# Reading an antibody interface with AclJ

The target is AclJ from Actinomycetes, possibly a single domain of it: MSPMMYLPDEEDPDTIYVFASKAGAPTNPDWYYNLVTAGEAEIERGTEQYAVTVGEVTGEERDLLFAEQARRYPGFADYAEKTAGIRTIPVLALRRR

The starting antibody Fv is: VH: EVQLVESGGGLVQPGGSLRLSCAASGFDIEDYSIHWVRQAPGKGLEWVAEFIPFYDFIYYADSVKGRFTISADTSKNTAYLQMNSLRAEDTAVYYCARMYREGFLFFGEPNGDYWGQGTLVTVSS VL: DIQMTQSPSSLSASVGDRVTITCRASQSIGNDLAWYQQKPGKAPKLLIYSASSLESGVPSRFSGSRSGTDFTLTISSLQPEDFATYYCQQQYNYIITFGQGTKVEIK

Here is the predicted structure of the unmutated complex.
């Protein structure tokens, strides 16, 4: 299972963010661990297929990105509520290589 | 080729119910946001509902909340709009659509904008 | 809800004219605005997404621009096939809102 939604970076068209929400489940999805371990992947975005590097976003920056995704789709806020006290939903930056 | 085909429209009395279908081909509806948009005769476009099956996100316009239910059967690649407690102001052509939205199709088909041809619902005594 | 106020409600123009249609959003929506064309008896067709990006297969005489919360669709040289109703649409969040439409009639 792969992520289906992303948040584009406001200024860098070569950077997108993905959210390991797994519908609010108490554990991270397998694709999160696979991407972090590999440090790279190939993605399809629109009509393009290209290589990316993987970076995990943490702290305040992670919180701001998650808040923006939850503003776009409130269901992400519901996922955060379901995981409160259990896990922090990871955010990964995917940057075009 | 992406296609969306609506069906199930017809004449119904106020207070009645109808279920509209949106049969999709050329893509899996589980992977996309599916919308219903309606247009009353001679009037503009009004968004009605959105379903994103992959995330189980469902959103409704205030005008239909509590009366309409959007759903999907992914095994039939079909979305539905169950319309209950119908009113005269619900009379419209109902379109289903897969709209262009930034932030989707990470590992899928190219983003695009696809609409059905619509199905007419007439609510009249 | 984000309200989209579209003007004018209708206009008449000659082939070759430059046509301008505007939408104003009731709050900031960034560039999350689309323009649709609809001909009688047909589904809407996307022209412009993200305020200014031209959809594939749409003639280059169509363009979109933004100034703050004001958005403009321009047809640089009106053609007979451009006789239609035009709608703006905001996509800022999970709720979709359309303008009330602008009917373009050829003189």
């Amino acid at each position: 299972m792969s992520p289906m939604m992303y948040l584009p970076d406001e200024e860098d068209p070569d950077t997108i963010y993905v959210f390991a929400s797994k519908a609010g489940a108490p554990t991270n999805p397998d694709w999160y661990y696979n991407l972090v371990t590999a440090g790279e992947a190939e993605i399809e975005r629109g009509t393009e297929q290209y290589a990316v590097t993987v970076g995990e976003v943490t702290g305040e920056e992670r919180d701001l990105l998650f808040a923006e995704q939850a503003r776009r789709y409130p269901g992400f806020a519901d996922y955060a509520e379901k995981t409160a006290g259990i896990r922090t939903i990871p955010v990964l930056a995917l940057r075009r290589r | 080729e992406v296609q969306l085909v609506e069906s199930g429209g017809g004449l119904v009395q106020p207070g009645g119910s109808l279920r509209l279908s949106c049969a999709a081909s050329g893509f899996d509806i589980e992977d996309y946001s599916i919308h219903w948009v309606r247009q009353a005769p001679g009037k503009g476009l009004e968004w009605v509902a959105e379903f994103i099956p992959f995330y189980d996100f469902i959103y409704y316009a205030d005008s239909v909340k509590g009366r309409f239910t959007i759903s999907a059967d992914t095994s039939k690649n079909t979305a539905y709009l169950q319309m209950n407690s119908l009113r005269a102001e619900d009379t419209a052509v109902y379109y289903c659509a897969r709209m262009y939205r930034e932030g989707f199709l990470f590992f899928g088909e190219p983003n695009g904008d696809y609409w059905g041809q619509g199905t007419l619902v007439t609510v009249s005594s | 809800d984000i309200q989209m106020t579209q003007s004018p409600s209708s206009l008449s123009a000659s082939v070759g004219d430059r046509v301008t249609i505007t939408c104003r959003a009731s709050q900031s929506i960034g560039n999350d605005l689309a323009w649709y064309q609809q001909k009688p008896g047909k589904a809407p067709k996307l022209l412009i997404y993200s305020a200014s990006s031209l959809e594939s297969g749409v003639p280059s005489r169509f363009s979109g621009s933004r100034s703050g919360t004001d958005f403009t669709l321009t047809i640089s040289s009106l053609q007979p096939e451009d006789f239609a109703t035009y709608y703006c649409q905001q996509q800022y969040n999970y709720i979709i809102t359309f303008g009330q439409g602008t009917k373009v009639e050829i003189k």

The site spans the target's N-terminal stretch, M1 to Y6, a strand and turn from E42 to T47, and a largely helical patch from E68 to Y79. Antibody residues are marked heavy or light, and numbering is sequential along each chain.

Every structure and change in binding here is predicted, not measured. Each variant is built on, and compared with, the working design, meaning the best so far.

## Heavy-chain loops at the N-terminus and helical patch

Heavy Y59 touches target P74 and hydrogen-bonds to target G75, while heavy F107 rests on target I43. Are heavy Y59L and F107R harmful or helpful to the complex?

Very harmful, by prediction. No reliable pose emerges, but leucine cannot supply tyrosine's hydroxyl, and arginine may suit the nonpolar contact poorly.

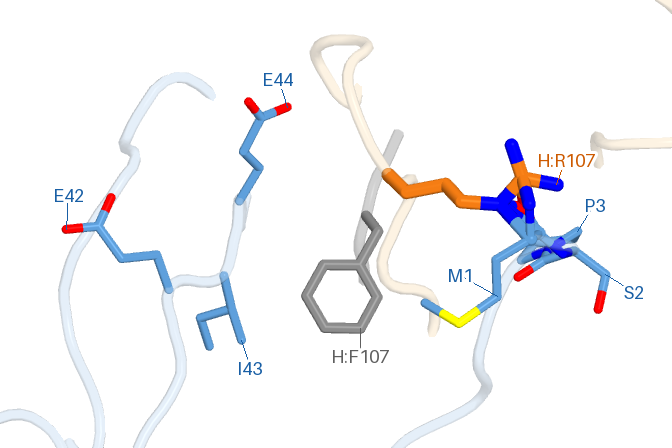
Heavy F107R near target I43 and E44, with the old side chain gray, the new orange and target residues blue. In every panel, a dashed line is a polar contact in that particular model; the text counts only contacts that most of the models share.

Heavy F57 nestles among target M5, Y73, G75, F76 and Y79. Heavy E102 bonds to target Y6 and R45, heavy F106 touches target P3, and heavy G108 grazes target E44. Would heavy F57V, E102I, F106Y and G108K mature affinity?

No, predicted affinity erodes sharply. The pose is uncertain, though losing a well-packed ring and a salt bridge is a plausible cause.

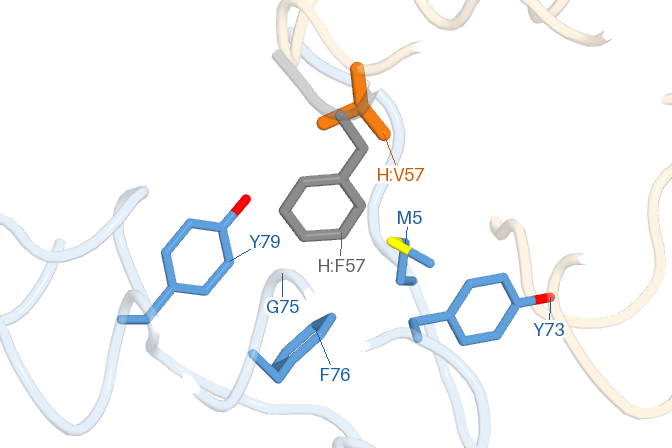
Heavy F57V beside target M5, Y73, F76 and Y79.

Heavy D31 and F54 lie by target M4, while heavy F57 and F104 share target M5 and Y73. Are heavy D31Y, F54Y, F57S and F104S likely to strengthen binding?

No, they probably weaken it greatly. There is no dependable pose to inspect, but the serines may leave hydrophobic surface uncovered.

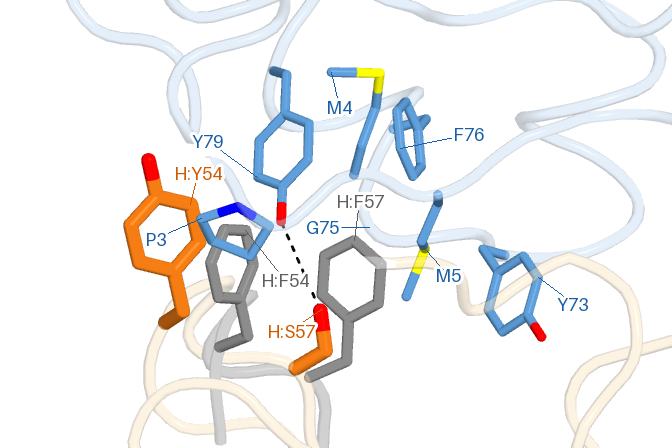
Heavy F57S and F54Y near target M4, M5 and F76.

Heavy F57 and Y59 cover the helical patch, heavy F107 meets target I43, and light Y92 meets target R71. Heavy F57T, Y59N and F107L with light Y92I: good or bad for binding?

Bad; predicted binding drops steeply, and the pose is again unresolved. Removing these aromatic rings together probably costs too much packing.

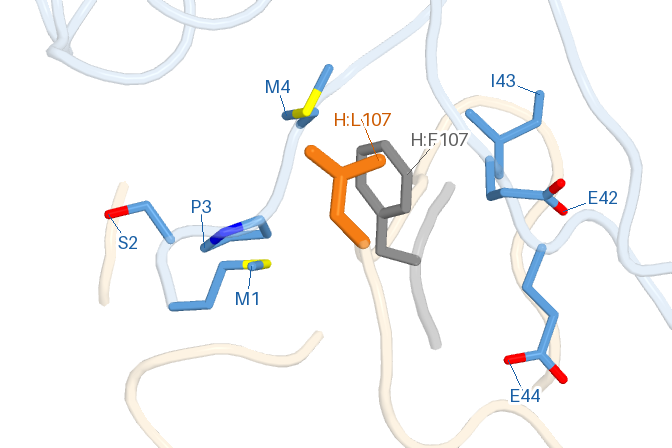
Heavy F107L near target M4 and I43.

Heavy Y55 hydrogen-bonds to the backbone of target M4 and M5 and leans on target Y79. Heavy F106 covers target P3. Are heavy Y55E and F106I gain-of-affinity substitutions?

Yes, predicted affinity improves greatly, and both enter the working design. Heavy E55 hydrogen-bonds to target S21 and Y79, heavy I106 only brushes target P3, and light D32 gains a salt bridge to target R72. A carboxylate accepting bonds from hydroxyls may explain the gain, though neither edit is tested alone.

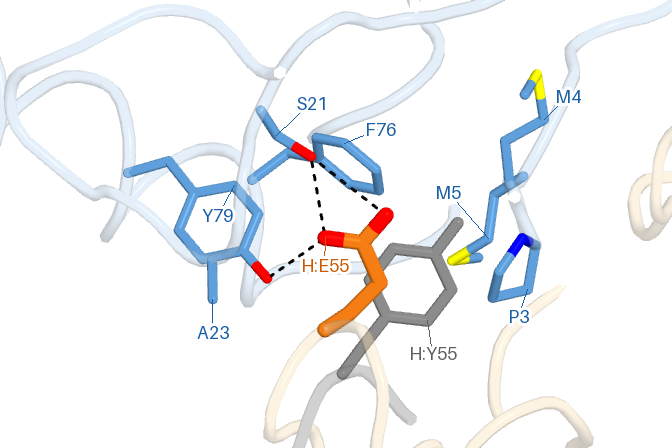
Heavy Y55E with target M5, S21 and Y79.

## The light-chain edge and its heavy-chain neighbors

Heavy L105 touches target M4, Y6 and I43. Light G30 has no steady partner, light N93 touches target R72, and light Y94 spans target R72 to P74. Is heavy L105Y with light G30R, N93I and Y94A harmful or helpful?

Helpful in the model, and all are carried forward. Light R30 reaches target P8 and E10 and forms a salt bridge with target E68, suggesting that positive charge suits this acidic edge. Heavy Y105 and light A94 retain their backbone bonds, and light I93 still touches target R72.

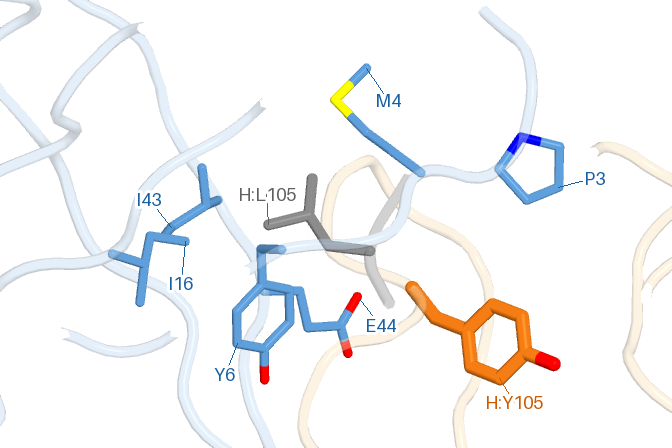
Heavy L105Y near target P3, M4 and Y6.

Heavy F54 touches target P3, heavy R101 hydrogen-bonds to target Y73, and light Y92 and A94 bond to target E68 and R72, respectively. Would heavy F54V and R101F with light Y92W and A94Y mature affinity?

No, predicted affinity erodes. Light W92 reaches target L7 and light Y94 regains target P74, but the lost hydrogen bonds to target Y73 and E68 may outweigh that packing.

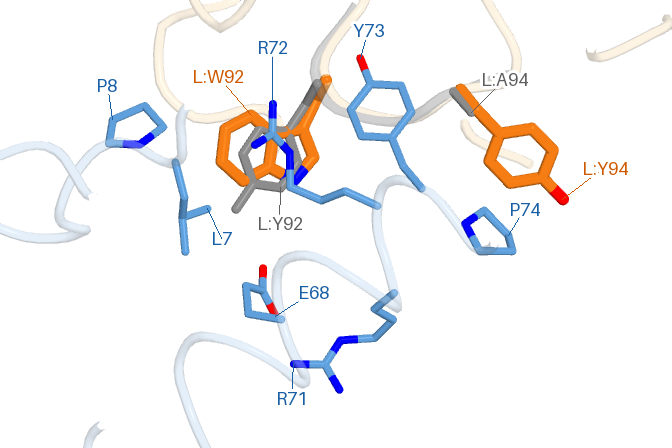
Light Y92W and A94Y with target L7, E68, R72 and P74.

Heavy I52 and Y59 both touch target Y73. Heavy E102 pairs with target R45, and light R30 with target E68. Are heavy I52K, Y59T and E102V with light R30K likely to strengthen binding?

No, they probably weaken it severely. Without a trustworthy pose, one can only suspect causes, such as placing heavy K52's charge against nonpolar surface.

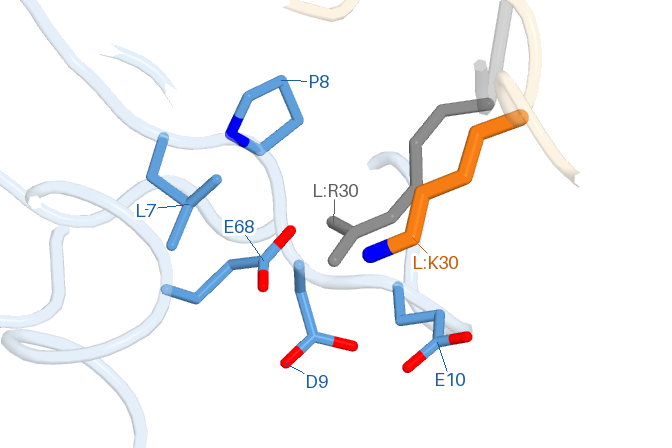
Light R30K, laid onto the earlier design's pose, near target E10 and E68.

Heavy E55 hydrogen-bonds to target Y79, and heavy E109 touches target P3. Light I93 rests on target R72, whose backbone bonds to light A94. Heavy E55M and E109H with light I93V and A94I: good or bad for binding?

Bad; modelled binding drops. Heavy M55 trades its side-chain hydrogen bond for packing, light V93 loosens, and light I94 loses the backbone bond. Again, packing seems a poor exchange for polar contacts.

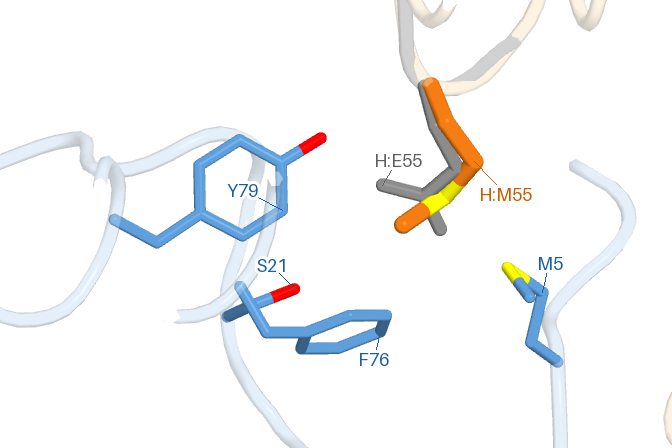
Heavy E55M with target S21, F76 and Y79.

## Heavy CDR-H3 and the surrounding contacts

Heavy G103 pairs backbones with target Y6, and light Y92 engages target E68 and R72. Are heavy G103L and light Y92V gain-of-affinity substitutions?

No, predicted affinity falls sharply. Heavy L103 keeps the pairing, but light V92 loses its hydrogen bonds, and light R30 sits near target R72, where like charges may repel.

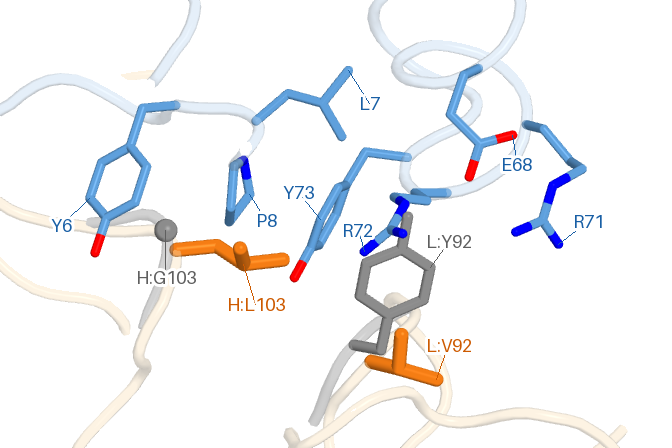
Heavy G103L and light Y92V with target Y6, E68 and R72.

Heavy G103 bonds to target Y6, while light Q91 grazes target Y73. Are heavy G103I and light Q91H harmful or helpful?

Very harmful, the model predicts. Light H91 still grazes target Y73, but heavy I103 moves to target P3. Heavy F104 leaves target M5, and heavy E102 loses its salt bridge. The branched residue apparently rearranges the loop at its neighbors' expense.

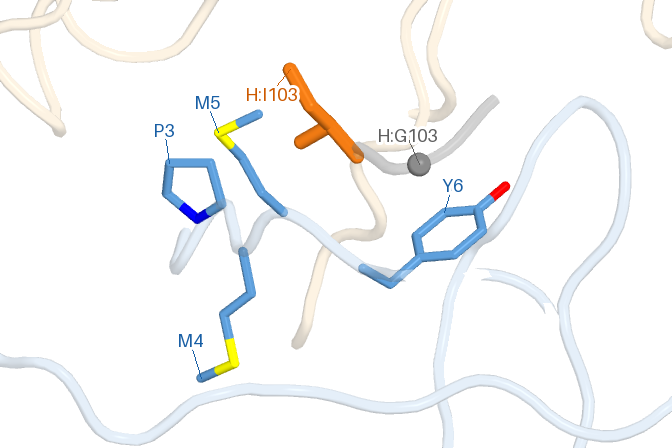
Heavy G103I near target P3 and Y6, with the old binder laid onto the new pose.

Heavy R101 bonds to target Y73, heavy E102 to target Y6 and R45, and light R30 and Y92 to target E68. Would heavy R101G and E102V with light R30S and Y92E mature affinity?

No, computed affinity declines. Light E92 forms salt bridges with target R71 and R72 but sits near acidic target E68. The other edits shed polar contacts, probably outweighing any gain.

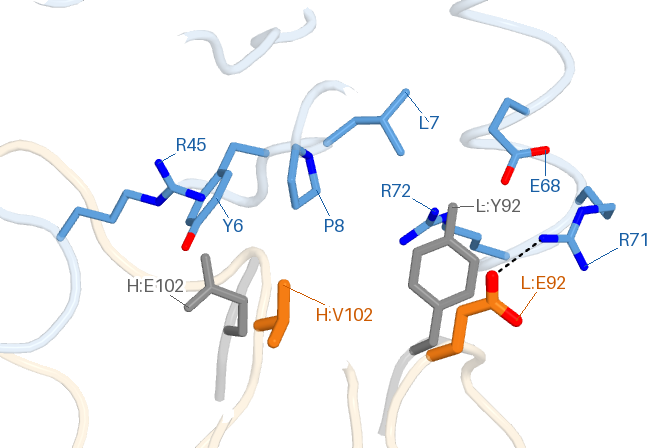
Light Y92E and heavy E102V with target R45, E68, R71 and R72.

Heavy G103 bonds to target Y6, heavy F104 covers target M5 and Y73, and heavy F107 touches target M1, M4 and I43. Light Q91 skims target Y73. Are heavy G103I, F104V and F107N with light Q91H likely to strengthen binding?

Yes, likely, and this becomes the working design. The pose shifts: heavy I103 meets target P3, while heavy V104 pairs backbones with target M4 and nestles against target Y6, I16 and R45. Heavy N107 makes little contact. Since heavy G103I and light Q91H fare badly as a pair, heavy F104V, F107N or both make the difference, perhaps because valine fits the rearranged loop.

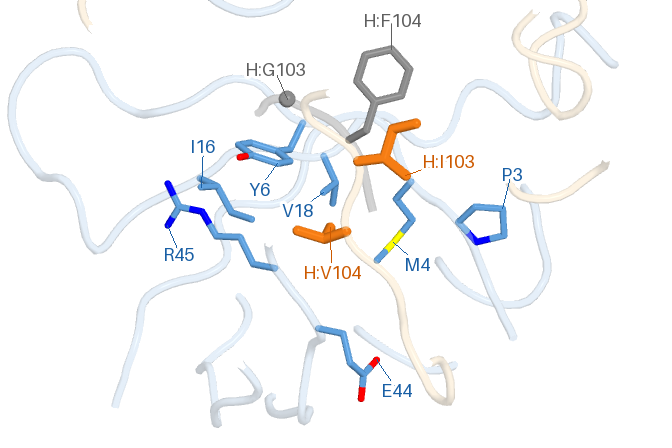
Heavy F104V and G103I near target P3, M4 and I16, with the old binder laid onto the new pose.

Heavy Y32 touches target M1, heavy I106 pairs backbones with target S2, heavy G112 has no steady contact, and light I93 touches target R72. Heavy Y32H, I106F and G112L with light I93T: good or bad for binding?

Bad; predicted binding plunges. Heavy F106 reaches target W31, I43 and L94, and heavy L112 meets target T47. Losing backbone bonds at heavy 106 and G108, plus packing at heavy 32 and light 93, may cost more.

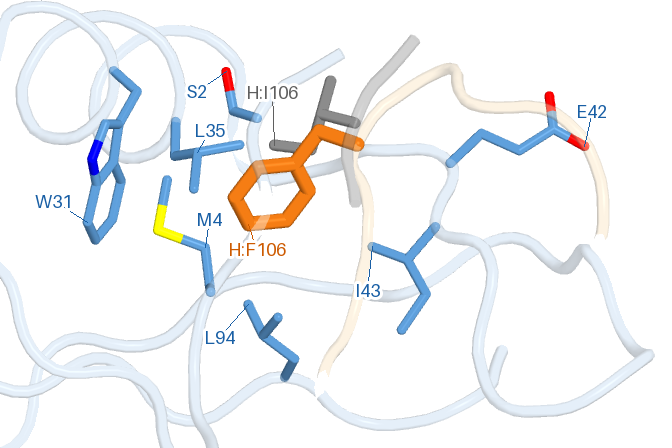
Heavy I106F among target S2, W31, L35 and I43.

Heavy I52 touches target M5, and heavy E102 pairs backbones with target Y6. Are heavy I52W and E102M gain-of-affinity substitutions?

No, they reduce predicted affinity. Heavy W52 adds target P3 and heavy M102 adds target P8, but heavy F54 and E55 lose target M5. Tryptophan may crowd its neighbors.

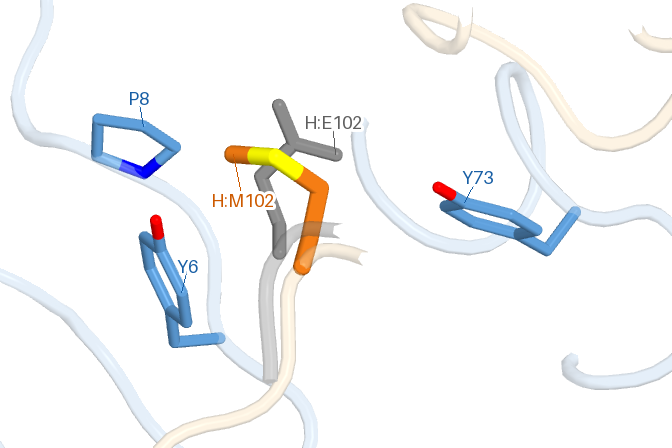
Heavy E102M with target Y6, P8 and Y73.

Heavy Y32 touches target M1, heavy I52 target M5, heavy Y105 target M1, P3 and E44, and light I93 target R72. Are heavy Y32F, I52F and Y105V with light I93E harmful or helpful?

Strongly harmful, by prediction. Heavy V105 keeps its contacts and heavy F52 adds target Y73, while heavy F32 and light E93 loosen. Lost bonds to target S2 and S21 may contribute, but the contacts single out no edit.

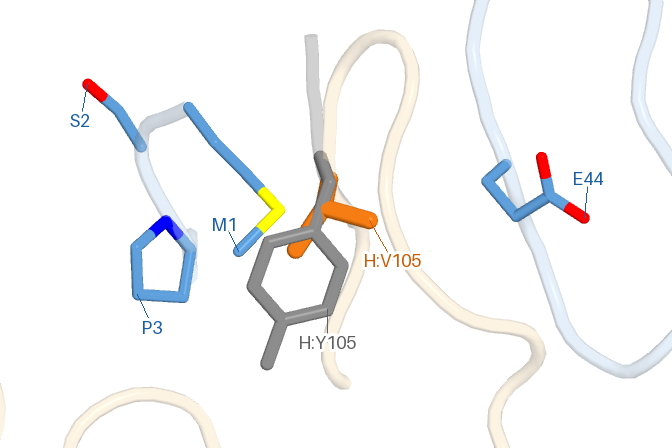
Heavy Y105V with target M1, P3 and E44.

Heavy V104 sits against target M4, Y6, I16 and R45, while heavy E109 grazes target E44. Are heavy V104Y and E109D likely to strengthen binding?

No, they probably weaken it greatly. Heavy Y104 reaches target V18, I43 and L94, but heavy D109 has no steady partner, and heavy E55 and Y100 lose hydrogen bonds to target S21 and Y6. The larger ring may disturb the wider fit.

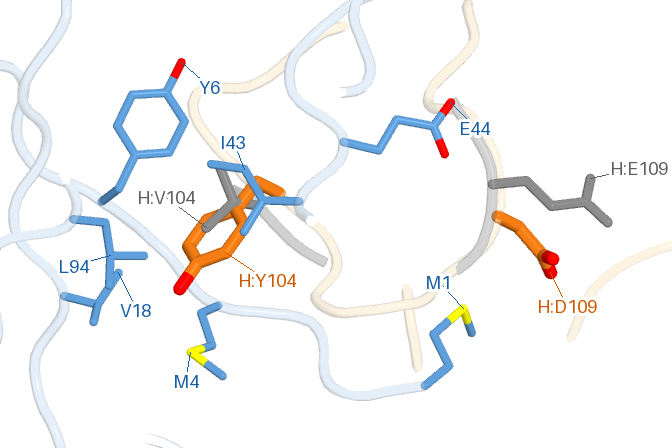
Heavy V104Y and E109D with target M4, V18, I43 and E44.

## The whole interface

The best design carries heavy Y55E, G103I, F104V, L105Y, F106I and F107N, with light G30R, Q91H, N93I and Y94A. It is predicted to bind far better than the start, with a confidently modelled interface.

Its sequence is: VH: EVQLVESGGGLVQPGGSLRLSCAASGFDIEDYSIHWVRQAPGKGLEWVAEFIPFEDFIYYADSVKGRFTISADTSKNTAYLQMNSLRAEDTAVYYCARMYREIVYINGEPNGDYWGQGTLVTVSS VL: DIQMTQSPSSLSASVGDRVTITCRASQSIRNDLAWYQQKPGKAPKLLIYSASSLESGVPSRFSGSRSGTDFTLTISSLQPEDFATYYCQQHYIAIITFGQGTKVEIK

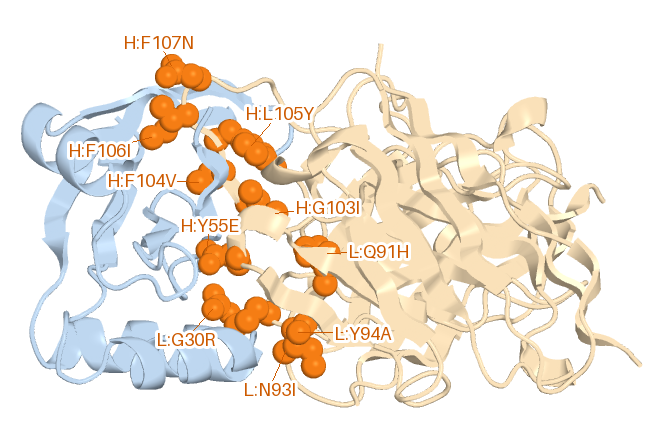
The final complex, with the target pale blue, the binder pale orange and side chains that differ from the start as orange spheres.

In heavy CDR-H2, the predictions favor I52 and aromatic F57 around target M5, Y59 against target P74 and G75, and E55 accepting hydrogen bonds from target S21 and Y79. In heavy CDR-H3, they favor R101 bonding to target Y73, compact V104 alongside I103, and backbone pairing with target S2, M4, Y6 and E44. On the light chain, they favor positive R30 near target E10, negative D32 against target R72, Y92 beside target R71, and small A94 keeping its backbone bond.

The predictions disfavor variants that shrink heavy F57 or Y59, enlarge heavy I52, V104 or I106, or trade hydrogen bonds for extra packing. Because the edits come in groups, these preferences apply most safely to combinations.